A nanobody against a PemK/MazF toxin

How can a binder satisfy a cluster of positive charges and cover the greasy patch beside it? That is the problem posed by this site on a type II toxin-antitoxin PemK/MazF family toxin from a Patescibacteria bacterium, where lysine- and arginine-bearing loops border strands with exposed hydrophobic side chains. Every structure and effect described here comes from computation, and none has been measured.

Target: MQNKNIHSSDIWLVSSDPSVGREYVGVRPAVVIQQEFLPEVGGLYTVMLMGSYKQKRWKHDVLVQTSEVNHLRKPTLVKVQHIQSYDVSRFIRKIGMLEDQWFLLIQEYLRSHFGL

Starting nanobody: EVQLQASGGGFVQPGGSLRLSCAASGATFDDGSMGWFRQAPGKEREFVSAIDLDDPSKHYYADSVKGRFTISRDNSKNTVYLQMNSLRAEDTATYYCAWGLGSTSPERYYYWGQGTQVTVSS

Predicted starting complex, target first:
């Protein structure tokens, strides 16, 4: 199992290929949405894929502004419907970290989405 | 495997033109930027030009190449071109194409091609 030091709220460049249907394709940023205190199981990490602010925005997607913490080049959408459990081998490079103000919005969506 | 293949380099006289191509394979790139960087012997790699893949109307040029170089992308979105006109001796370098999430900073480009040599000499 690869040791890549992946943590909650990290933004990583990931490979989303192969994909099918309406799934996102290609190399793109993703935010790690699992809680830090949950033990890693089998080298799988739950992420939400991210995409250009110019892509079609669903009303619950989170538009993240650039910062020195997240290191994004442009305003970027967290595509909250694109939740994936990825093997560590899909993680290419850490880009930065998502700030609490945006991460809390993602958590609010997840609570509503799952009826919790 | 993701690969970026740069091509189109060659030997040209001052004032001449070349067109470089960068073809991506092994993955889809619909976000980020495709950029061109160059490195002459004994010098640091320097930014030349970039184009945003999510908004091809956004292009970037180093001051030293503005007005002479034009970056563009084909309709298939898998090939980026650098049209180099009015070439000068100081444009002599290995030209690398790259993909990443930075506009002008090479440290934010994560996939790099092998490079193509451009030599401008009489």
């Amino acid at each position: 199992m690869q040791n890549k030091n992946i943590h909650s709220s990290d933004i990583w460049l990931v490979s989303s290929d192969p994909s099918v249907g309406r799934e996102y394709v290609g190399v793109r940023p993703a935010v790690v949405i699992q809680q830090e205190f949950l033990p890693e199981v089998g080298g799988l990490y739950t992420v939400m894929l991210m995409g250009s602010y110019k892509q079609k925005r669903w009303k619950h997607d989170v538009l993240v502004q650039t910062s020195e913490v997240n290191h994004l080049r442009k305003p970027t959408l967290v595509k909250v419907q694109h939740i994936q459990s990825y093997d560590v081998s899909r993680f290419i490079r850490k880009i930065g970290m998502l700030e609490d103000q945006w991460f809390l919005l993602i958590q609010e969506y997840l609570r509503s989405h799952f009826g919790l | 495997e993701v690969q970026l293949q740069a091509s189109g380099g060659g030997f040209v006289q001052p004032g001449g033109s070349l067109r470089l191509s960068c073809a991506a394979s092994g993955a889809t790139f619909d976000d980020g930027s495709m950029g061109w960087f160059r490195q002459a012997p004994g010098k640091e790699r320097e930014f030349v030009s970039a184009i945003d893949l999510d908004d091809p109307s956004k292009h970037y040029y180093a001051d030293s190449v503005k007005g002479r170089f034009t970056i563009s992308r084909d309709n298939s979105k898998n090939t980026v071109y650098l049209q180099m006109n009015s070439l000068r001796a100081e444009d002599t370098a290995t030209y690398y194409c790259a993909w990443g999430l930075g506009s002008t900073s090479p440290e934010r480009y994560y996939y790099w091609g092998q490079g193509t040599q451009v030599t401008v000499s009489s």

Residues are numbered sequentially along each chain, without an antibody numbering scheme. At the start, the nanobody's aspartates in CDR1 and CDR2 pair with target R28, K54, R73 and K74, while its CDR3 covers target L13, V27 and I95. Each variant is compared with the template, the best design so far. Changes are always in the nanobody.

What follows from G to D at position 32 (CDR1) with D to E at position 54 (CDR2)?

Prediction: The pair is very harmful. In the template, the G32 backbone hydrogen-bonds to target R73, and D54 engages target S52, R73 and K74. The variant cannot be placed reliably, so crowding by the larger side chains is only a possible explanation.

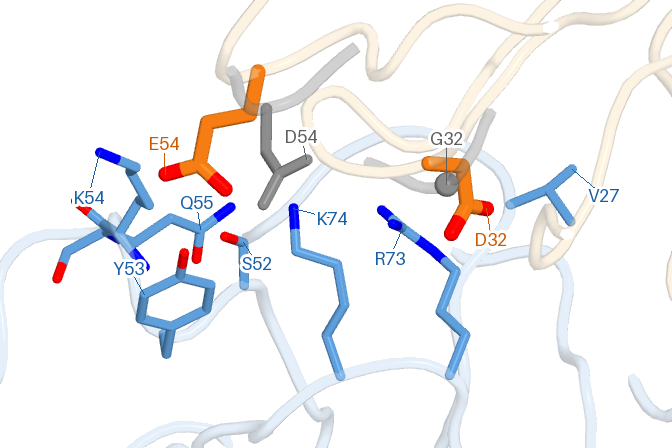
G to D at position 32 and D to E at position 54, overlaid on the template's pose near target S52, R73 and K74, with old side chains gray, new ones orange and target residues blue. Dashes in these pictures mark polar contacts in a single prediction; the text counts only contacts that most of the models share.

How does CDR3 respond to Y to W at position 110 and Y to G at position 111?

Prediction: The variant scores below the template. Y110 lay against target L13 and R93, and Y111 against target V27. Enlarging one ring and deleting the other may spoil that fit, though the new pose is uncertain.

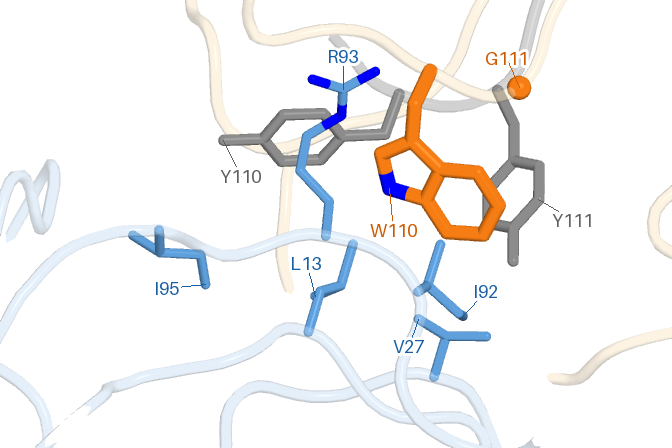
Y to W at position 110 and Y to G at position 111, with target L13, V27 and R93.

What about S to D at position 33 (CDR1) and L to V at position 53 (CDR2)?

Prediction: Together they are harmless but bring no gain, and the template stays. S33 only grazed target R73, whereas D33 forms a salt bridge with it. However, nanobody D54 loses its own bridge to that arginine, suggesting a trade of partners. Neither residue at position 53 holds a steady contact.

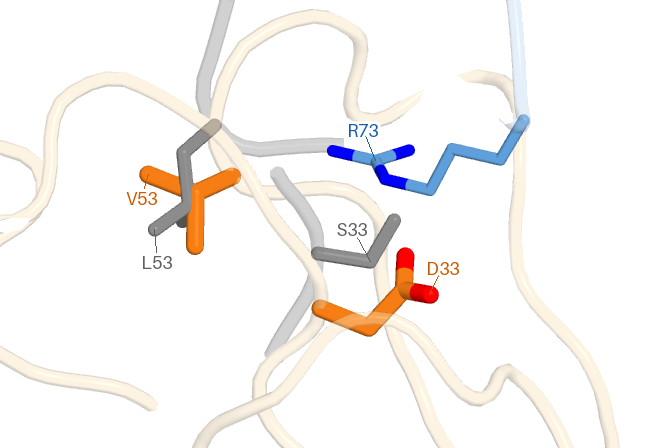
S to D at position 33 and L to V at position 53, with target R73.

What do D to W at position 31 (CDR1) and S to P at position 103 (CDR3) do?

Prediction: This is a better predicted binder, and it becomes the template. Position 31 exchanges a salt bridge with target R73 for a ring against target P29. P103 rests on R73, where serine had no lasting contact. The added nonpolar contact may outweigh the lost charge pair, but the credit cannot be divided.

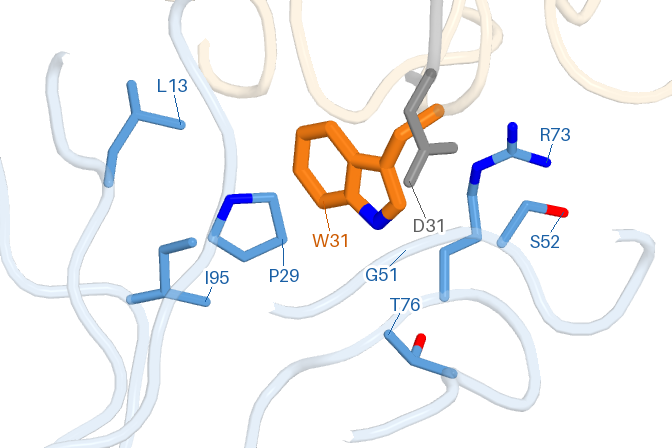
D to W at position 31, with target P29, G51 and R73.

How does the design fare with R to N at position 108 and Y to F at position 111, both in CDR3?

Prediction: It binds more tightly in the model, and both changes are kept. R108 only brushed target H71 and R73, and N108 makes no steady contact. F111 settles against target V27, which tyrosine had come to touch only lightly. Shedding a positive charge near a basic loop could help, as could shedding a hydroxyl near a greasy patch.

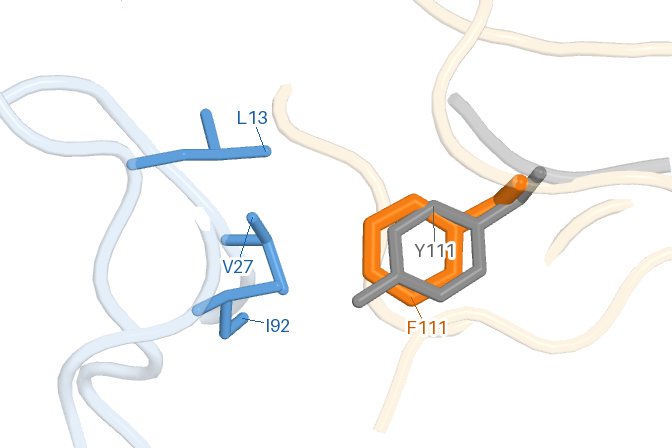
Y to F at position 111, with target L13, V27 and I92.

What is the effect of T to V at position 28 (CDR1) with D to N at position 52 (CDR2)?

Prediction: The variant is far less likely to bind, by the model. T28 hydrogen-bonded to the backbone of target V27, and D52 paired with target R73 and K74. The replacements preserve shape but remove a hydroxyl and a charge. Either loss could matter, and no dependable pose emerges.

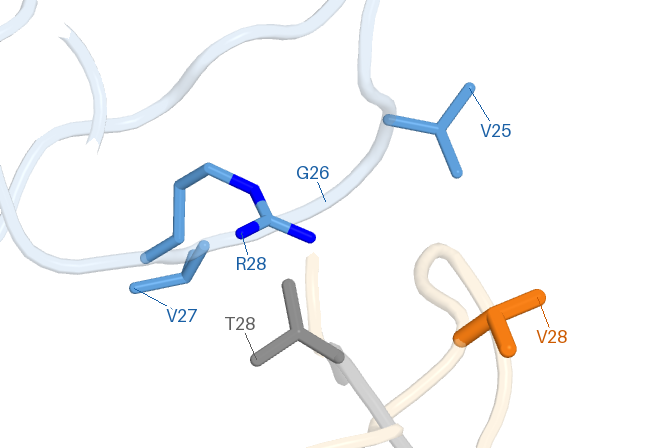
T to V at position 28, overlaid on the template's pose beside target G26, V27 and R28.

What happens with W to D at position 31 and F to Y at position 111?

Prediction: These reversions score far below the template. W31 covered target L13, P29 and G51, while D31 instead bonds to the target's S52 backbone and K74. Either ring at position 111 reaches target V27, so losing the tryptophan's broad surface is the likelier cause.

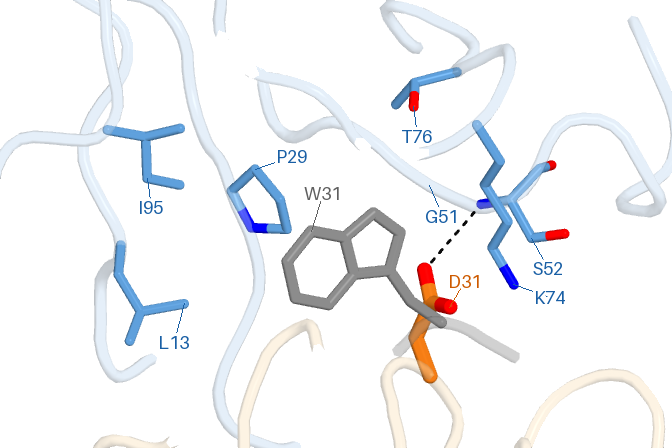
W to D at position 31, with target L13, P29, G51, S52 and K74.

And G to I at position 26 (CDR1) with F to Y at position 111?

Prediction: The model expects weaker binding. Nanobody G26 made a backbone-to-backbone hydrogen bond with target V27, which I26 loses. Y111 leaves V27 and only skims target I92, and nanobody T28 also loses contacts. A branched side chain may keep CDR1 from lying close to the strand.

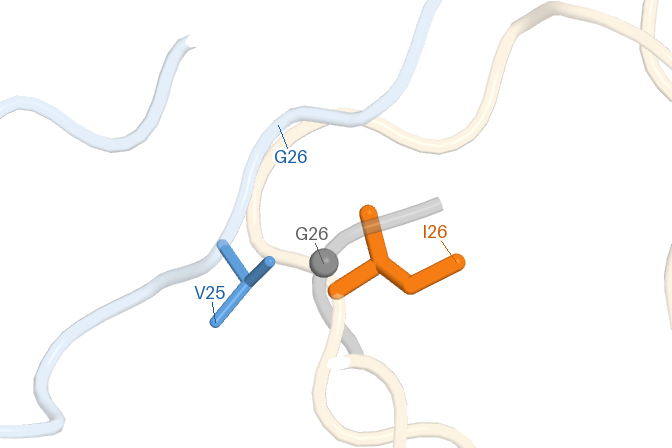
G to I at position 26, with target V25 and G26.

What comes of D to T at position 52 and D to N at position 54?

Prediction: The result is a much poorer predicted binder, with no trustworthy pose. Both aspartates paired with target K74, with D52 also reaching target R73 and D54 target S52. Neutral side chains cannot form salt bridges, which plausibly explains the drop.

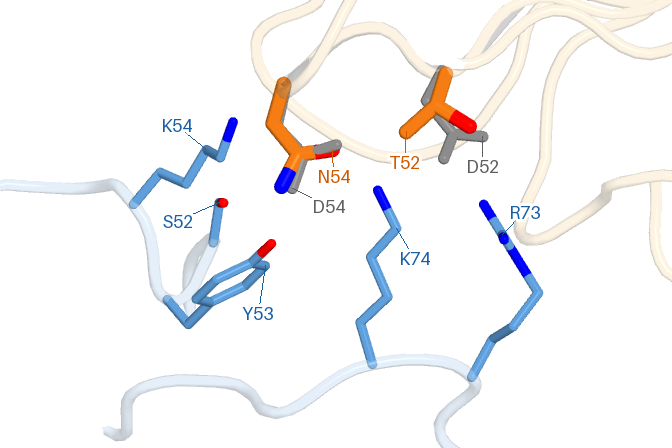
D to T at position 52 and D to N at position 54, overlaid on the template's pose near target S52, R73 and K74.

How does CDR1 take G to L at position 26 and T to Q at position 28?

Prediction: The pair is harmful. Both old residues hydrogen-bonded to the backbone of target V27. L26 makes only glancing contact, and Q28 lies against target V25 instead. This stretch seems to suit small residues that can approach the target's backbone.

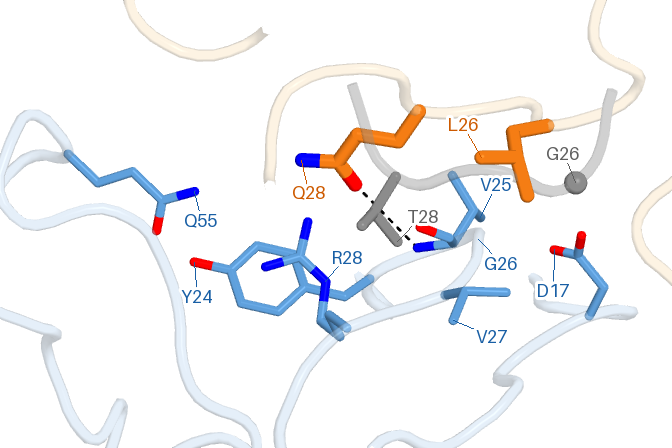
G to L at position 26 and T to Q at position 28, with the old binder overlaid on the new pose near target V25, V27 and R28.

What does L to Q at position 101 (CDR3) do alone?

Prediction: The change is helpful and joins the template. Leucine offered only a backbone hydrogen bond to target R73. Glutamine keeps it, lies along R73 and bonds to the backbone of target H71 and R73. Its amide apparently satisfies loop atoms that a hydrocarbon cannot.

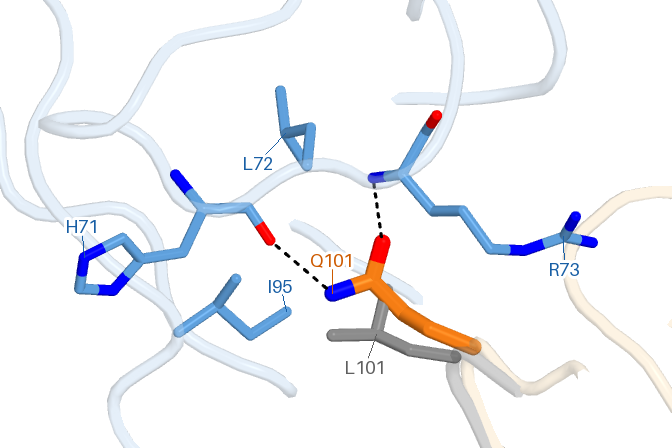
L to Q at position 101, with target H71, L72 and R73.

What about D to Y at position 52 with F to G at position 111?

Prediction: This variant scores below the template. Y52 leans on target K74 but gives up the salt bridges to K74 and R73. G111 loses the contact that phenylalanine now makes with target I92. New CDR1 contacts with target V27 and K74 apparently do not compensate.

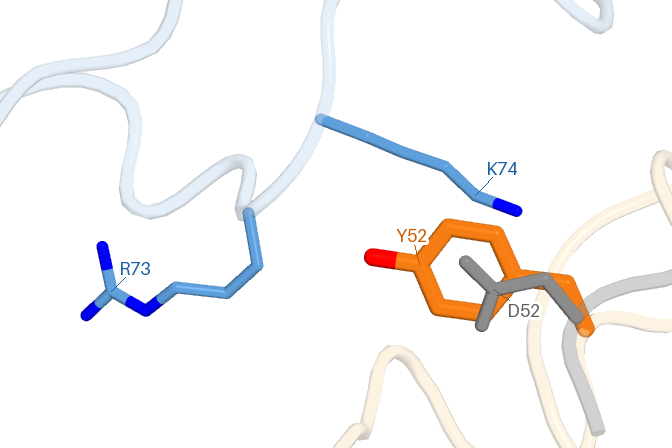
D to Y at position 52, with target R73 and K74.

How do W to K at position 31 and D to Q at position 54 fare?

Prediction: Binding is expected to be much weaker. W31 covered target P29 and G51, and D54 held target S52 and K74. The new pose is unresolved, but adding a positive charge and removing a negative one probably suits this basic site badly.

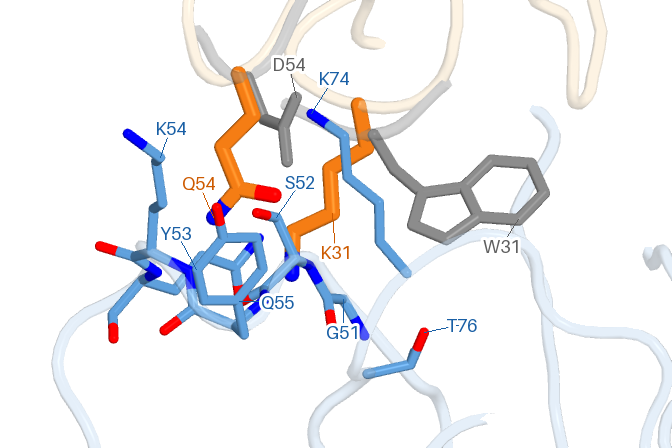
W to K at position 31 and D to Q at position 54, overlaid on the template's pose near target G51, S52 and K74.

What follows from Q to L at position 101 and P to Y at position 103?

Prediction: The pair is very harmful. L101 moves to target L13 and I95, abandoning glutamine's hydrogen bonds to target H71 and R73. That fits the earlier comparison of these residues. Y103 touches R73 as proline did, so the contacts do not show its share of the loss.

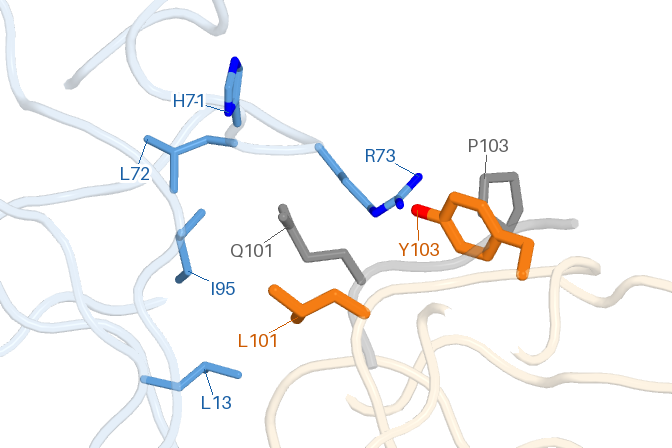
Q to L at position 101 and P to Y at position 103, with target L13, H71, R73 and I95.

What does D to E at position 52 do alone?

Prediction: It is harmless, scoring about level with the template, which is retained. Glutamate keeps the salt bridge to target K74 but loses the one to target R73. Keeping an acid beside K74 may matter more than its exact reach.

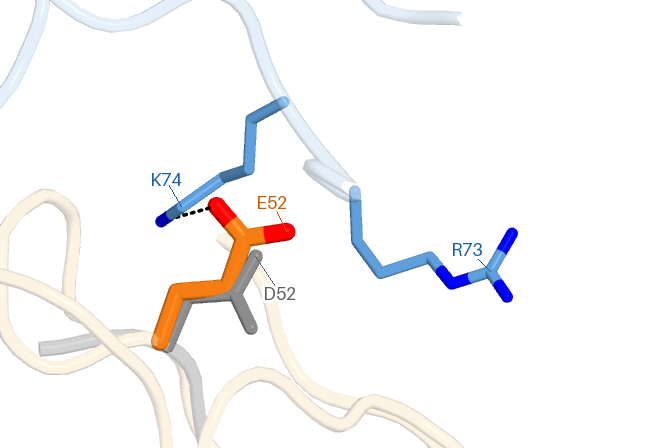
D to E at position 52, with target R73 and K74.

What is the effect of D to S at position 30 (CDR1) with P to F at position 103?

Prediction: The variant is less likely to bind, by the model. D30 formed a salt bridge with target R28 and a hydrogen bond with target Q55, while S30 only hydrogen-bonds to R28. F103 sits on target K74 rather than R73, and nanobody S33, D52 and Q101 each lose a bond to R73. Either disturbance could be responsible.

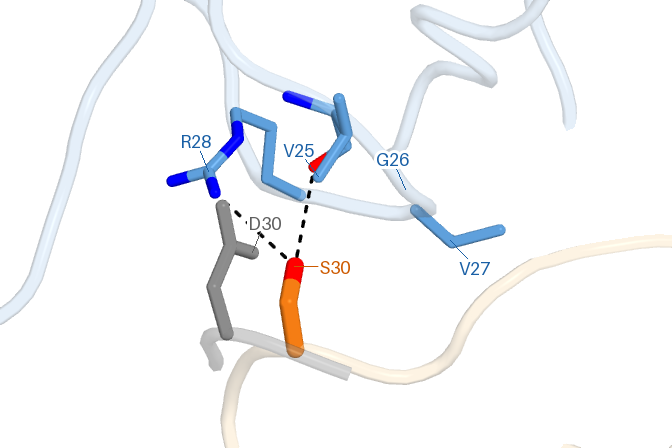
D to S at position 30, with the old binder overlaid on the new pose near target V27 and R28.

The best design overall carries W31, Q101, P103, N108 and F111. It scores far above the starting nanobody, and its interface is modelled with confidence.

Final nanobody: EVQLQASGGGFVQPGGSLRLSCAASGATFDWGSMGWFRQAPGKEREFVSAIDLDDPSKHYYADSVKGRFTISRDNSKNTVYLQMNSLRAEDTATYYCAWGQGPTSPENYYFWGQGTQVTVSS

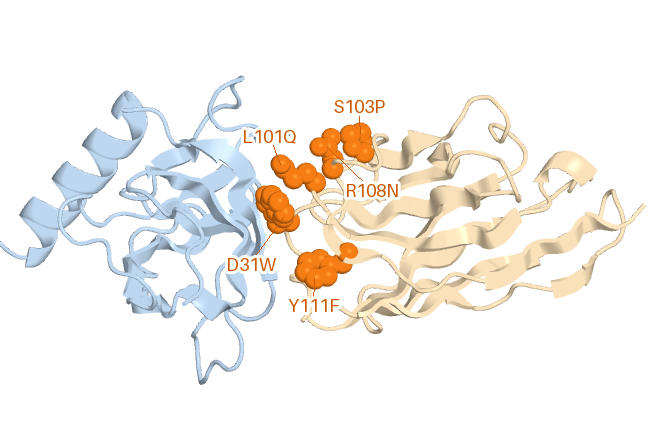
The final complex, with the target pale blue, the nanobody pale orange and side chains that differ from the start as orange spheres.

The predictions favor a binder that meets the target's basic residues with acids: D30 at R28, D or E at position 52 and D54 at K74, and D55, never varied, at K54. They favor W31 over target P29 and G51, and aromatic residues at positions 99, 110 and 111 over target L13, V27 and I92. Along the target's H71 to R73 loop they favor the amide of Q101, with compact P103 nearby, and beside target V27 they favor small G26 and T28.

They disfavor neutralizing the CDR2 acids, a charge at position 31, bulk at position 26, large rings at position 103 and glycine at position 111. Most of these preferences rest on paired changes, and only the gain from Q101 and the tolerance of E52 are seen in isolation.